Q: The target is the high-potential iron-sulfur protein of Caballeronia mineralivorans, with this sequence: MKPSRRHFILRTASLISACVPGANAFAETGSVSESDLTARLLSYRIDATSVDKAEHPKYVSGQVCANCRHYKGLAADRSGPCAIFLGEFVSANGWCSVYGKIER

The starting nanobody, numbered sequentially, is: EVQLVESGGGVVQPGGSLRLSCAASGSISAERLSAWYRQAPGKQRELVALIVGIRDAASADSVKGRFTISRVNAKDTVYLQMNSLRPEDTALYYCYMLDYAYPDSPQYWGQGTLVTVSS

Modelled complex:
Amino acid sequence: MKPSRRHFILRTASLISACVPGANAFAETGSVSESDLTARLLSYRIDATSVDKAEHPKYVSGQVCANCRHYKGLAADRSGPCAIFLGEFVSANGWCSVYGKIER
Amino acid sequence: EVQLVESGGGVVQPGGSLRLSCAASGSISAERLSAWYRQAPGKQRELVALIVGIRDAASADSVKGRFTISRVNAKDTVYLQMNSLRPEDTALYYCYMLDYAYPDSPQYWGQGTLVTVSS
């Protein structure tokens, strides 16, 4: 039996405002950061349009995680799990160097 | 049908070196991610080093400069060279491979090889 590890990191925080800009923005855990080791090695970008085409000749405009064979999220979601990142969430509009188009 | 078999673990003194090997028994595409993970008693499994394809390699910050992952082109063998070993490197080391040529991205895990660093 595999219990869900998302026993909710979703929190609301009451803040004395004006003390810390953006202090109420809780990041979703389990999301891939561009600074993570695997993400750096695979040149993962949260926004595919920021990919440097000179550094990545394989990149073609229109390639995004949402149409990648390794993306396992829903088409309408802004992020979803990616098999390359062991099920951690990638941006649906992102890209990485092992992109493979869906062929069906 | 693909099996990963690790070898090279053992007992070593602090400051010593070991080389772990991982051999795949079946065919895995050139489009693969290979990695070493480790798990110390009571701790979560952690990524130690990874290599994408043949030469794009990196090591986790905790072992950077001491551990190097590499791969032999003509064989499905991945190595982890471990230098300047410390007691905190004691763990069960797992070989991992992911074949991203396929939509299902098949994943393979070895059984693990034990590394013990003790004074």
């Amino acid at each position: 039996m595999k219990p869900s590890r998302r026993h909710f990191i979703l929190r609301t925080a009451s803040l004395i405002s004006a003390c810390v800009p953006g202090a109420n923005a809780f990041a979703e855990t389990g999301s891939v950061s561009e600074s993570d080791l695997t993400a750096r090695l695979l040149s993962y970008r949260i926004d595919a349009t920021s990919v440097d085409k000179a550094e990545h000749p394989k990149y073609v405009s229109g390639q995004v995680c949402a149409n990648c064979r390794h993306y396992k999220g829903l088409a309408a979601d802004r992020s979803g799990p990616c098999a390359i990142f062991l099920g951690e969430f990638v941006s649906a509009n992102g890209w990485c160097s092992v992109y493979g188009k869906i062929e069906r | 049908e693909v099996q990963l078999v690790e070898s090279g673990g053992g007992v070593v003194q602090p400051g010593g070196s070991l080389r772990l090997s991982c051999a795949a028994s079946g065919s895995i595409s050139a489009e693969r991610l290979s990695a070493w993970y480790r798990q110390a008693p009571g701790k979560q499994r952690e990524l130690v080093a990874l290599i994408v394809g043949i030469r794009d390699a990196a090591s986790a910050d905790s072992v950077k400069g001491r551990f190097t992952i590499s791969r032999v082109n003509a064989k499905d063998t991945v190595y982890l060279q471990m230098n300047s070993l410390r007691p905190e490197d004691t763990a069960l080391y797992y070989c991992y491979m992911l074949d991203y040529a396929y939509p299902d991205s098949p994943q393979y895990w070895g059984q693990g090889t034990l590394v013990t660093v003790s004074s």

A: Every structure and binding outcome here is a computed prediction, not a measurement.

Q: With the starting binder as the reference, is Ala101→Gly in CDR3 likely to gain or lose affinity?

A: Likely neither; predicted affinity holds. Both residues hydrogen-bond to target Arg69 through their backbone, so the methyl group seems dispensable. The reference stays.

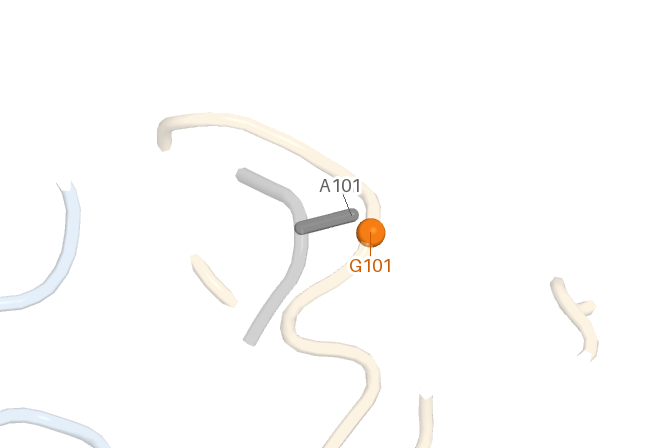
Ala101→Gly, with no target residue near enough to draw; close-ups show old side chains in gray, new ones in orange and target residues in blue. Each close-up shows one of several predicted models, with close polar atoms joined by dashes; some don't hold up in repeat predictions, and the text doesn't count them.

Q: If the binder carries Ala58→Asp, Tyr96→Gly and Tyr100→Ala, does binding get stronger?

A: No, it is predicted to weaken, with no reliable binding arrangement. In the reference, Ala58 rests on target Leu37, Tyr96 on target Leu86, and Tyr100 on target Ile84 and Val98. Removing two aromatic rings plausibly costs hydrophobic contact, but no single mutation can be blamed.

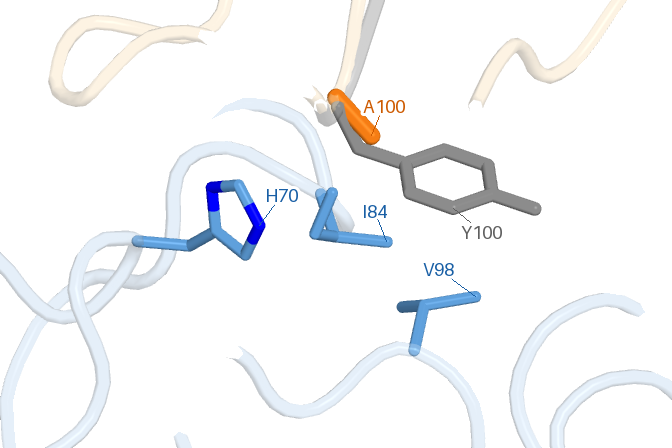
Tyr100→Ala, overlaid on the earlier pose, with target His70, Ile84 and Val98.

Q: Does Asp56→Lys with Ser105→Val and Pro106→Val qualify as an improvement?

A: It qualifies; predicted binding goes up. In CDR2, Lys56 keeps the aspartate's contact with target Leu41 and adds hydrogen bonds to that residue's backbone and to target Ser97. In CDR3, Val105 trades serine's hydrogen bond to target His70 for packing against target Ala83, while position 106 makes no lasting contact either way. Binder Asp104 gains a salt bridge to target Lys72, and binder Gln107 replaces Tyr96 against target Leu86. The credit cannot be divided, and all three mutations enter the reference.

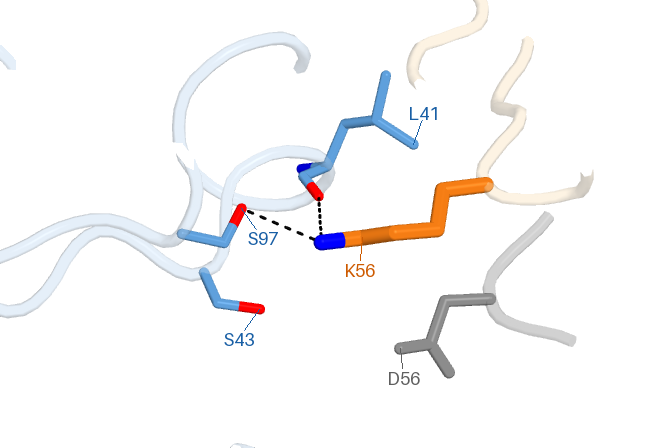
Asp56→Lys with target Leu41, Ser43 and Ser97.

Q: Does Val52→Leu in CDR2 make this a weaker binder?

A: No, a stronger one in the model. Leucine keeps valine's contacts with target Leu41 and Leu42 and also reaches target Val98. Filling more of this hydrophobic patch apparently outweighs losing the backbone hydrogen bond from binder Pro103 to target Lys72. Leu52 joins the reference.

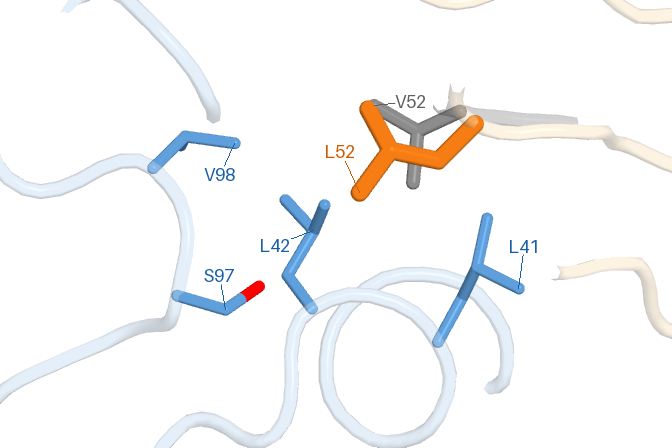
Val52→Leu with target Leu41, Leu42, Ser97 and Val98.

Q: Does Tyr102→Phe in CDR3 compromise recognition of the target?

A: No, predicted recognition is about the same. Either ring only grazes target Arg69 and His70, so the hydroxyl probably matters little. A salt bridge appears between binder Glu31 and target Arg69 without evident benefit, and Tyr102 stays.

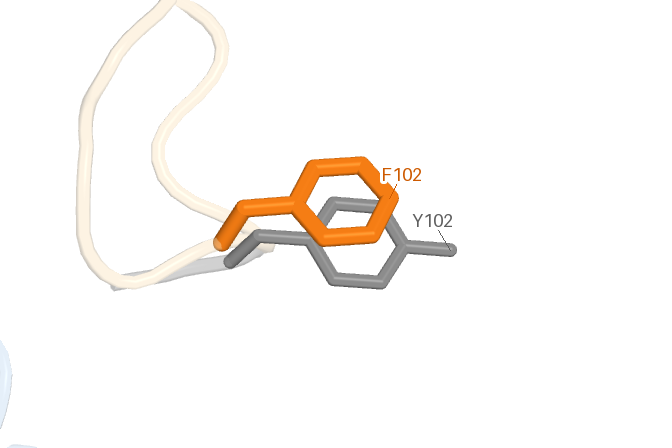
Tyr102→Phe, with no target residue near enough to draw.

Q: Do Leu33→Phe, Ala58→Gly and Val105→Thr together reduce the binder's hold?

A: Yes, the predicted hold is reduced. Position 33 in CDR1 swaps faint contact with target Thr38 and Leu41 for faint contact with target Ile84, and position 58 remains marginal. Thr105 keeps target Ala83 but loses the packing on target Ile84 that valine now has. A hydroxyl may suit that nonpolar spot poorly, though this design does not isolate it.

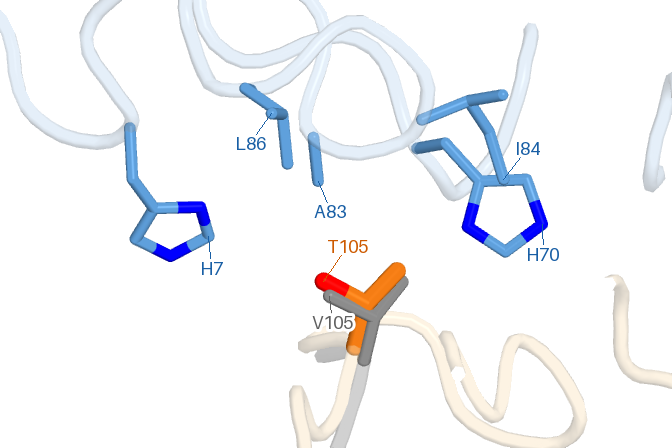
Val105→Thr with target His70, Ala83, Ile84 and Leu86.

Q: Is a design with Leu52→Met, Ala57→Phe and Leu98→Ile likely to gain or lose affinity?

A: Likely to lose it. Met52 retains target Leu42 and Val98 but lets go of Leu41, which Phe57, like alanine, only brushes. In CDR3, Ile98 loosens leucine's contact with target Ile84. Binder Lys56 also loses a hydrogen bond to target Ser43, and binder Pro103 its packing on target Arg69. The swaps may jointly spoil the fit.

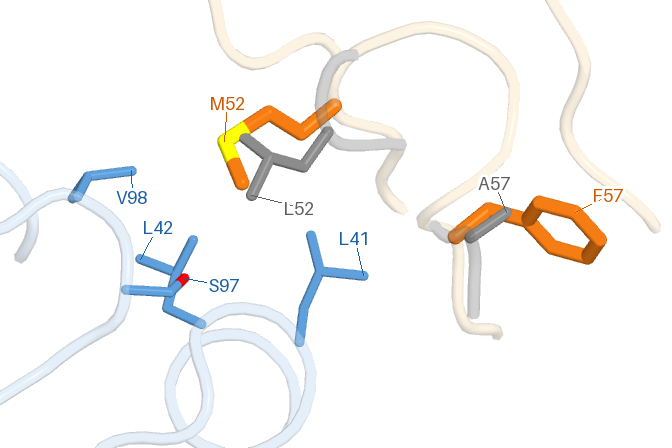
Leu52→Met and Ala57→Phe with target Leu41, Leu42, Ser97 and Val98.

Q: Would Tyr96→Val, at the base of CDR3, strengthen binding?

A: No, the model has it weakening. Tyrosine only skims target Leu86, and valine makes no stable contact. Binder Leu98 and Val105 gain packing, but Lys56 loses its bond to target Ser43 and Pro103 loses its grip on target Arg69 and His70. The ring may help position the loop.

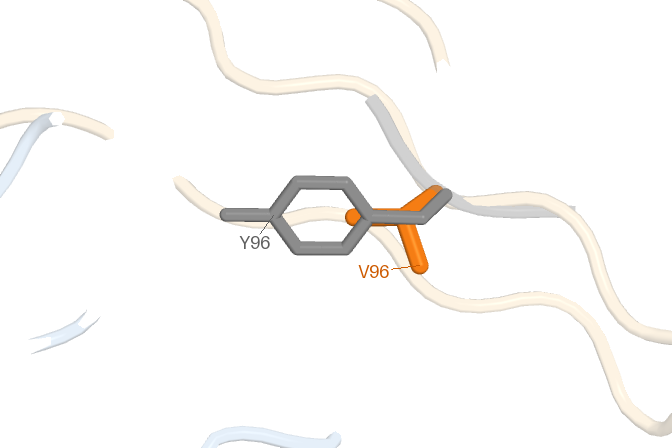
Tyr96→Val, with no target residue near enough to draw.

Q: Does Val105→Leu qualify as an improvement?

A: It doesn't; predicted binding falls sharply. Leucine still lies against target Ala83 and Ile84, but the binder shifts. Binder Ala101 and Pro103 lose their backbone hydrogen bonds to target Arg69 and His70, respectively, and Pro103 slips off Arg69. The longer side chain seems to lever the loop out of place.

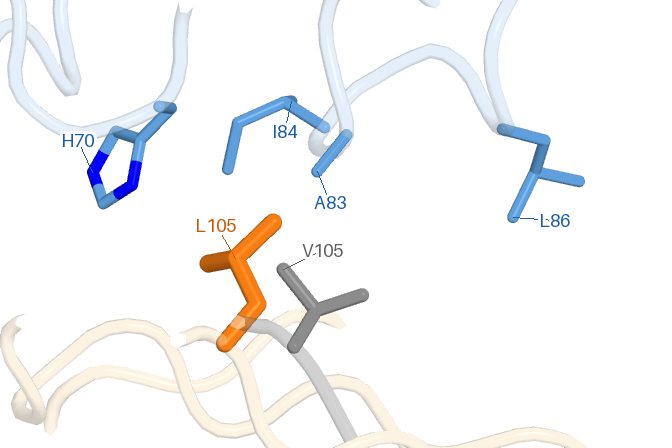
Val105→Leu with target His70, Ala83, Ile84 and Leu86.

Q: Does Ala101→Val make the binder weaker?

A: Yes, weaker by prediction. The backbone hydrogen bond to target Arg69 gives way to a glancing contact. Valine branches right beside the backbone, which may disfavor the shape that bond requires.

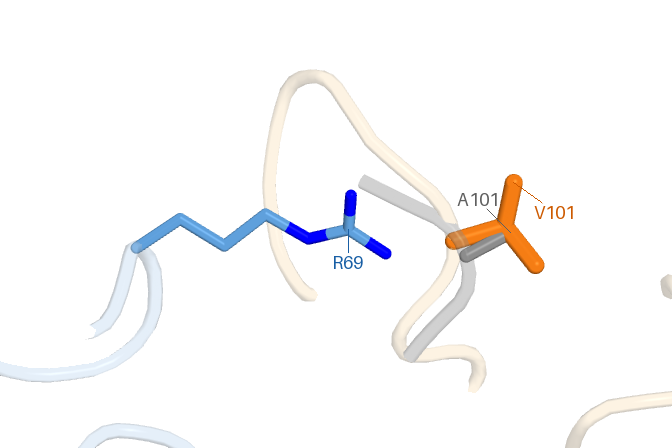
Ala101→Val with target Arg69.

Q: Does Lys56→Asn compromise recognition?

A: No, modelled recognition is essentially unaffected. Asparagine keeps both the packing on target Leu41 and the hydrogen bond to its backbone. The bond to target Ser43 goes, as does binder Leu52's contact with target Leu42. A positive charge appears unnecessary here, but with no gain, Lys56 stays.

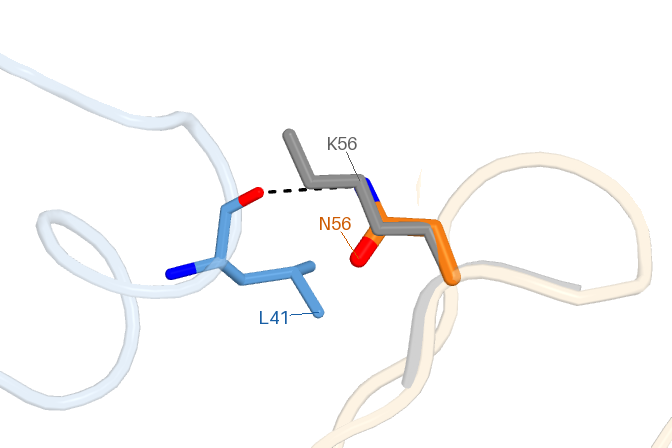
Lys56→Asn with target Leu41.

Q: Does Ala58→Glu in CDR2 loosen the binder's hold?

A: No, the predicted hold becomes firmer. Alanine hardly reaches target Leu37 and Leu41, whereas glutamate lies against both and against Arg40 in the same helix, forming a salt bridge with it. Binder Leu33 settles onto target Leu41, and binder Lys56 bonds to the backbone of target Arg40. Added reach and complementary charge probably outweigh binder Lys64 now sitting near that like-charged arginine. Glu58 enters the reference.

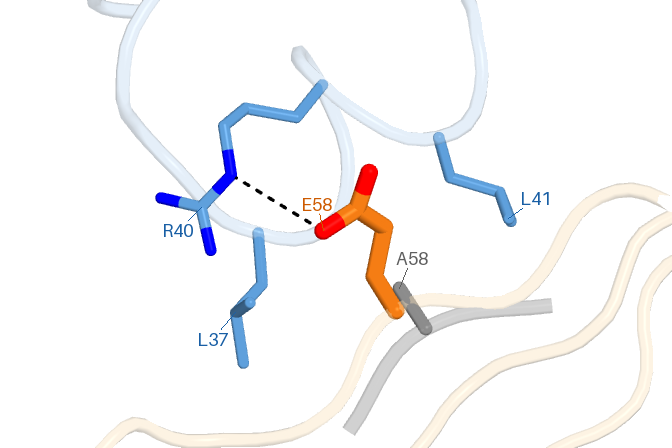
Ala58→Glu with target Leu37, Arg40 and Leu41.

Q: Is Leu50→Ile in CDR2 likely to gain or lose affinity?

A: Likely neither. Isoleucine keeps target Leu41 and exchanges target Leu37 for Thr38, while binder Leu33 loses its contact with Leu41. This helix face seems to accept either hydrophobic shape, and Leu50 stays.

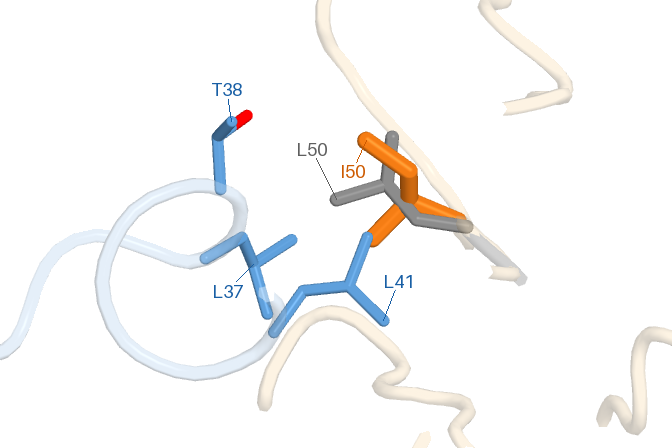
Leu50→Ile with target Leu37, Thr38 and Leu41.

Q: If the binder carries Pro103→Tyr, does binding get stronger?

A: No, it is expected to weaken. Proline nestles against target Arg69 and hydrogen-bonds through its backbone to target His70; tyrosine only skirts these and Lys72. Binder Leu98 also takes target Ile84 over from Val105. Proline's rigidity may hold the loop in a suitable shape.

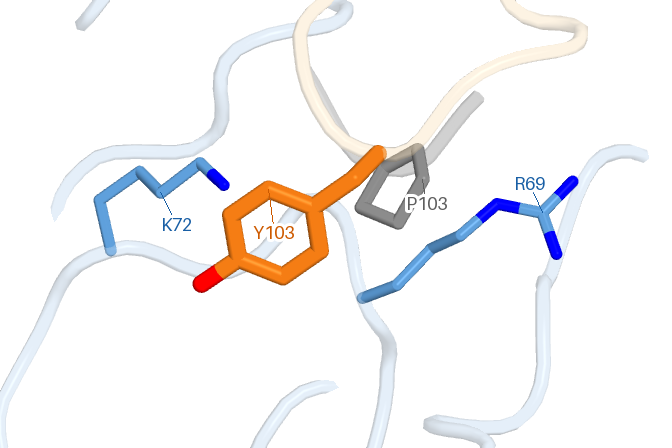
Pro103→Tyr with target Arg69 and Lys72.

Q: Does Val105→Ala count as an improvement?

A: It doesn't; predicted binding goes down. Alanine reaches target Ala83 but not Ile84, and binder Leu98 moving onto Ile84 does not make up for it. Given the leucine result, this spot seems to need something close to valine's size.

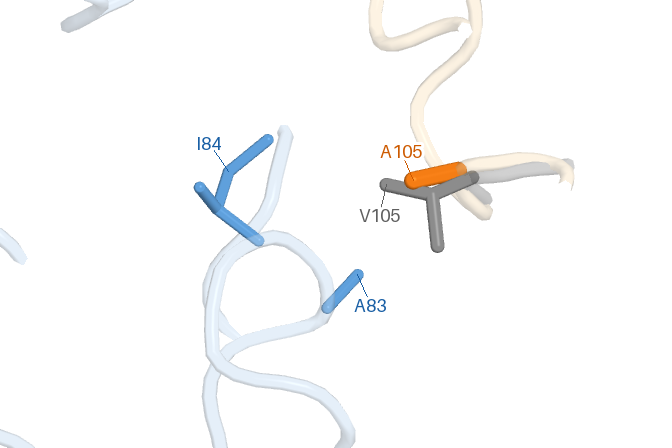
Val105→Ala with target Ala83 and Ile84.

Q: Does Ala101→Gln weaken the binder?

A: No, computed binding is about unchanged, and the backbone hydrogen bond to target Arg69 survives. Since glycine and glutamine are both tolerated, valine's trouble is probably its branching rather than its size. Ala101 stays.

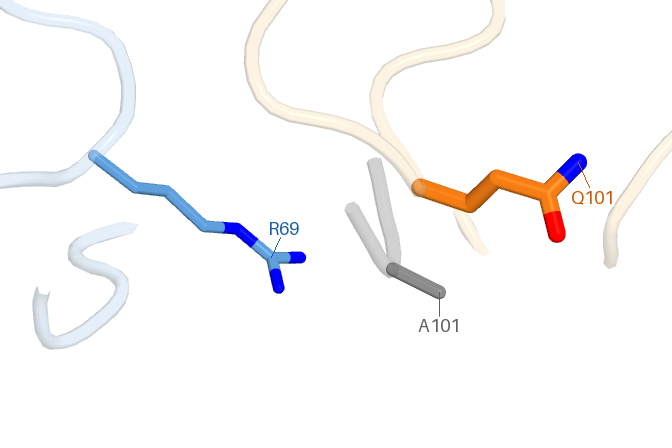
Ala101→Gln with target Arg69.

Q: Does Tyr96→Asp compromise recognition?

A: Yes, predicted recognition suffers. The faint contact with target Leu86 disappears. Further away, binder Leu33 loses target Leu41, while binder Lys56 loses its bond to target Arg40 and Glu58 its packing there. As with valine, this suggests an indirect supporting role for tyrosine, which its own contacts do not explain.

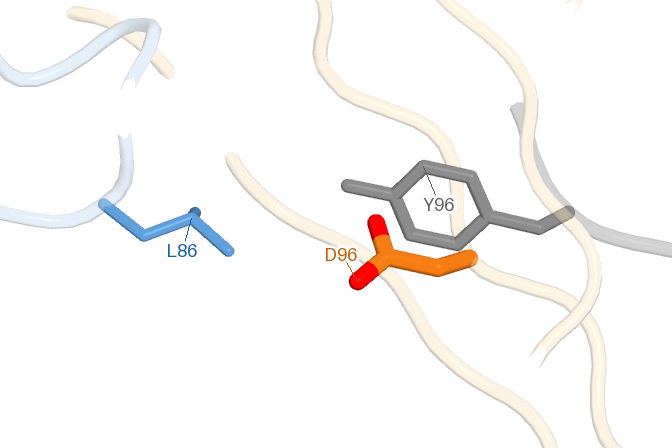
Tyr96→Asp with target Leu86.

Q: Do Glu31→Tyr, Leu33→Ser and Leu50→Gly together reduce the hold?

A: Yes, the predicted hold is greatly reduced, and the model finds no dependable pose. In the reference, Glu31 pairs with target Arg69, both leucines cover target Leu41, and Leu50 also meets target Leu37. Removing a charge pair and that hydrophobic cover could each contribute.

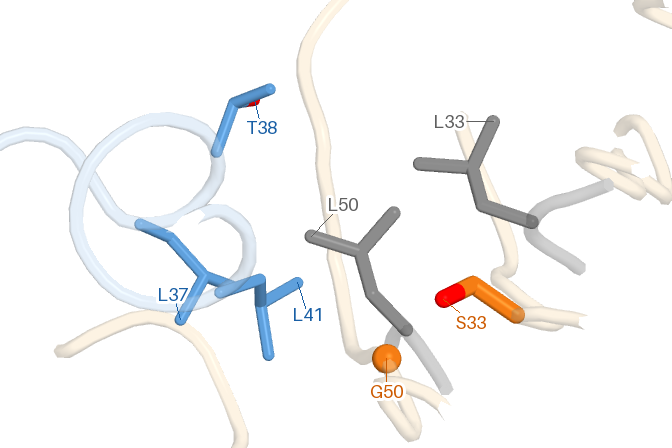
Leu50→Gly and Leu33→Ser with target Leu37, Thr38 and Leu41.

Q: Is a design with Lys56→Met, Tyr100→Asn and Asp104→Gln likely to gain or lose affinity?

A: Likely to lose a great deal, and its placement is uncertain. Methionine lacks lysine's hydrogen-bonding tip, asparagine is a poor substitute for a ring against target Ile84 and Val98, and glutamine cannot form the salt bridge to target Lys72. Their separate costs are unknown.

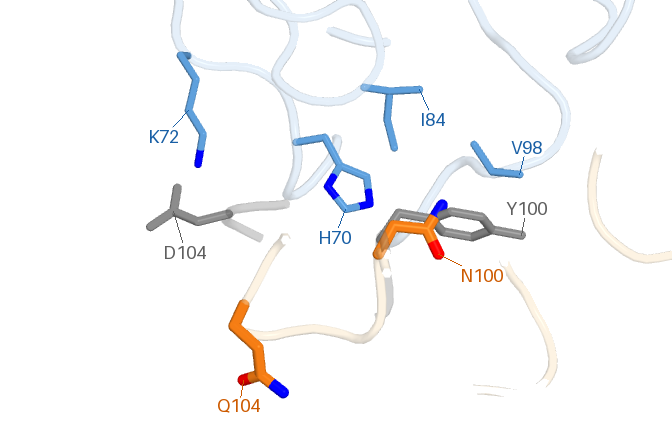
Tyr100→Asn and Asp104→Gln, overlaid on the earlier pose, with target His70, Lys72, Ile84 and Val98.

Q: Which design comes out best overall?

A: The one carrying Val52→Leu, Asp56→Lys, Ala58→Glu, Ser105→Val and Pro106→Val. It is predicted to bind far better than the start, with a confidently modelled interface.

Its sequence is: EVQLVESGGGVVQPGGSLRLSCAASGSISAERLSAWYRQAPGKQRELVALILGIRKAESADSVKGRFTISRVNAKDTVYLQMNSLRPEDTALYYCYMLDYAYPDVVQYWGQGTLVTVSS

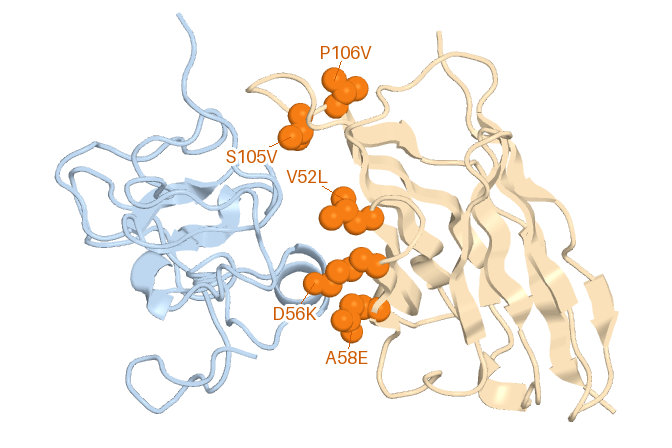
The final complex, with the target in pale blue, the binder in pale orange and side chains that differ from the start as orange spheres.

Q: What does this target want from a binder?

A: The predictions favor hydrophobic cover for the target helix bearing Leu37, Leu41 and Leu42, supplied by binder leucines 33, 47, 50 and 52. Isoleucine also serves at 50, and Leu52 usefully reaches target Val98. Beside them, the predictions favor a hydrogen-bond donor such as lysine or asparagine at 56, and glutamate at 58 to pair with target Arg40.

Against the target's loops, they favor valine at binder position 105 for target Ala83 and Ile84, and a CDR3 backbone that bonds to target Arg69 and His70, with proline at 103 and no branching next to the backbone at 101. Binder Tyr100 covers target Ile84 and Val98, binder Leu98 and Gln107 meet target Leu86, and binder Glu31 and Asp104 pair with target Arg69 and Lys72, though none of these is tested alone.

They disfavor making binder position 105 larger or smaller, replacing Tyr96 with a small residue despite its slight contact, and stripping away several hydrophobic or charged contacts at once.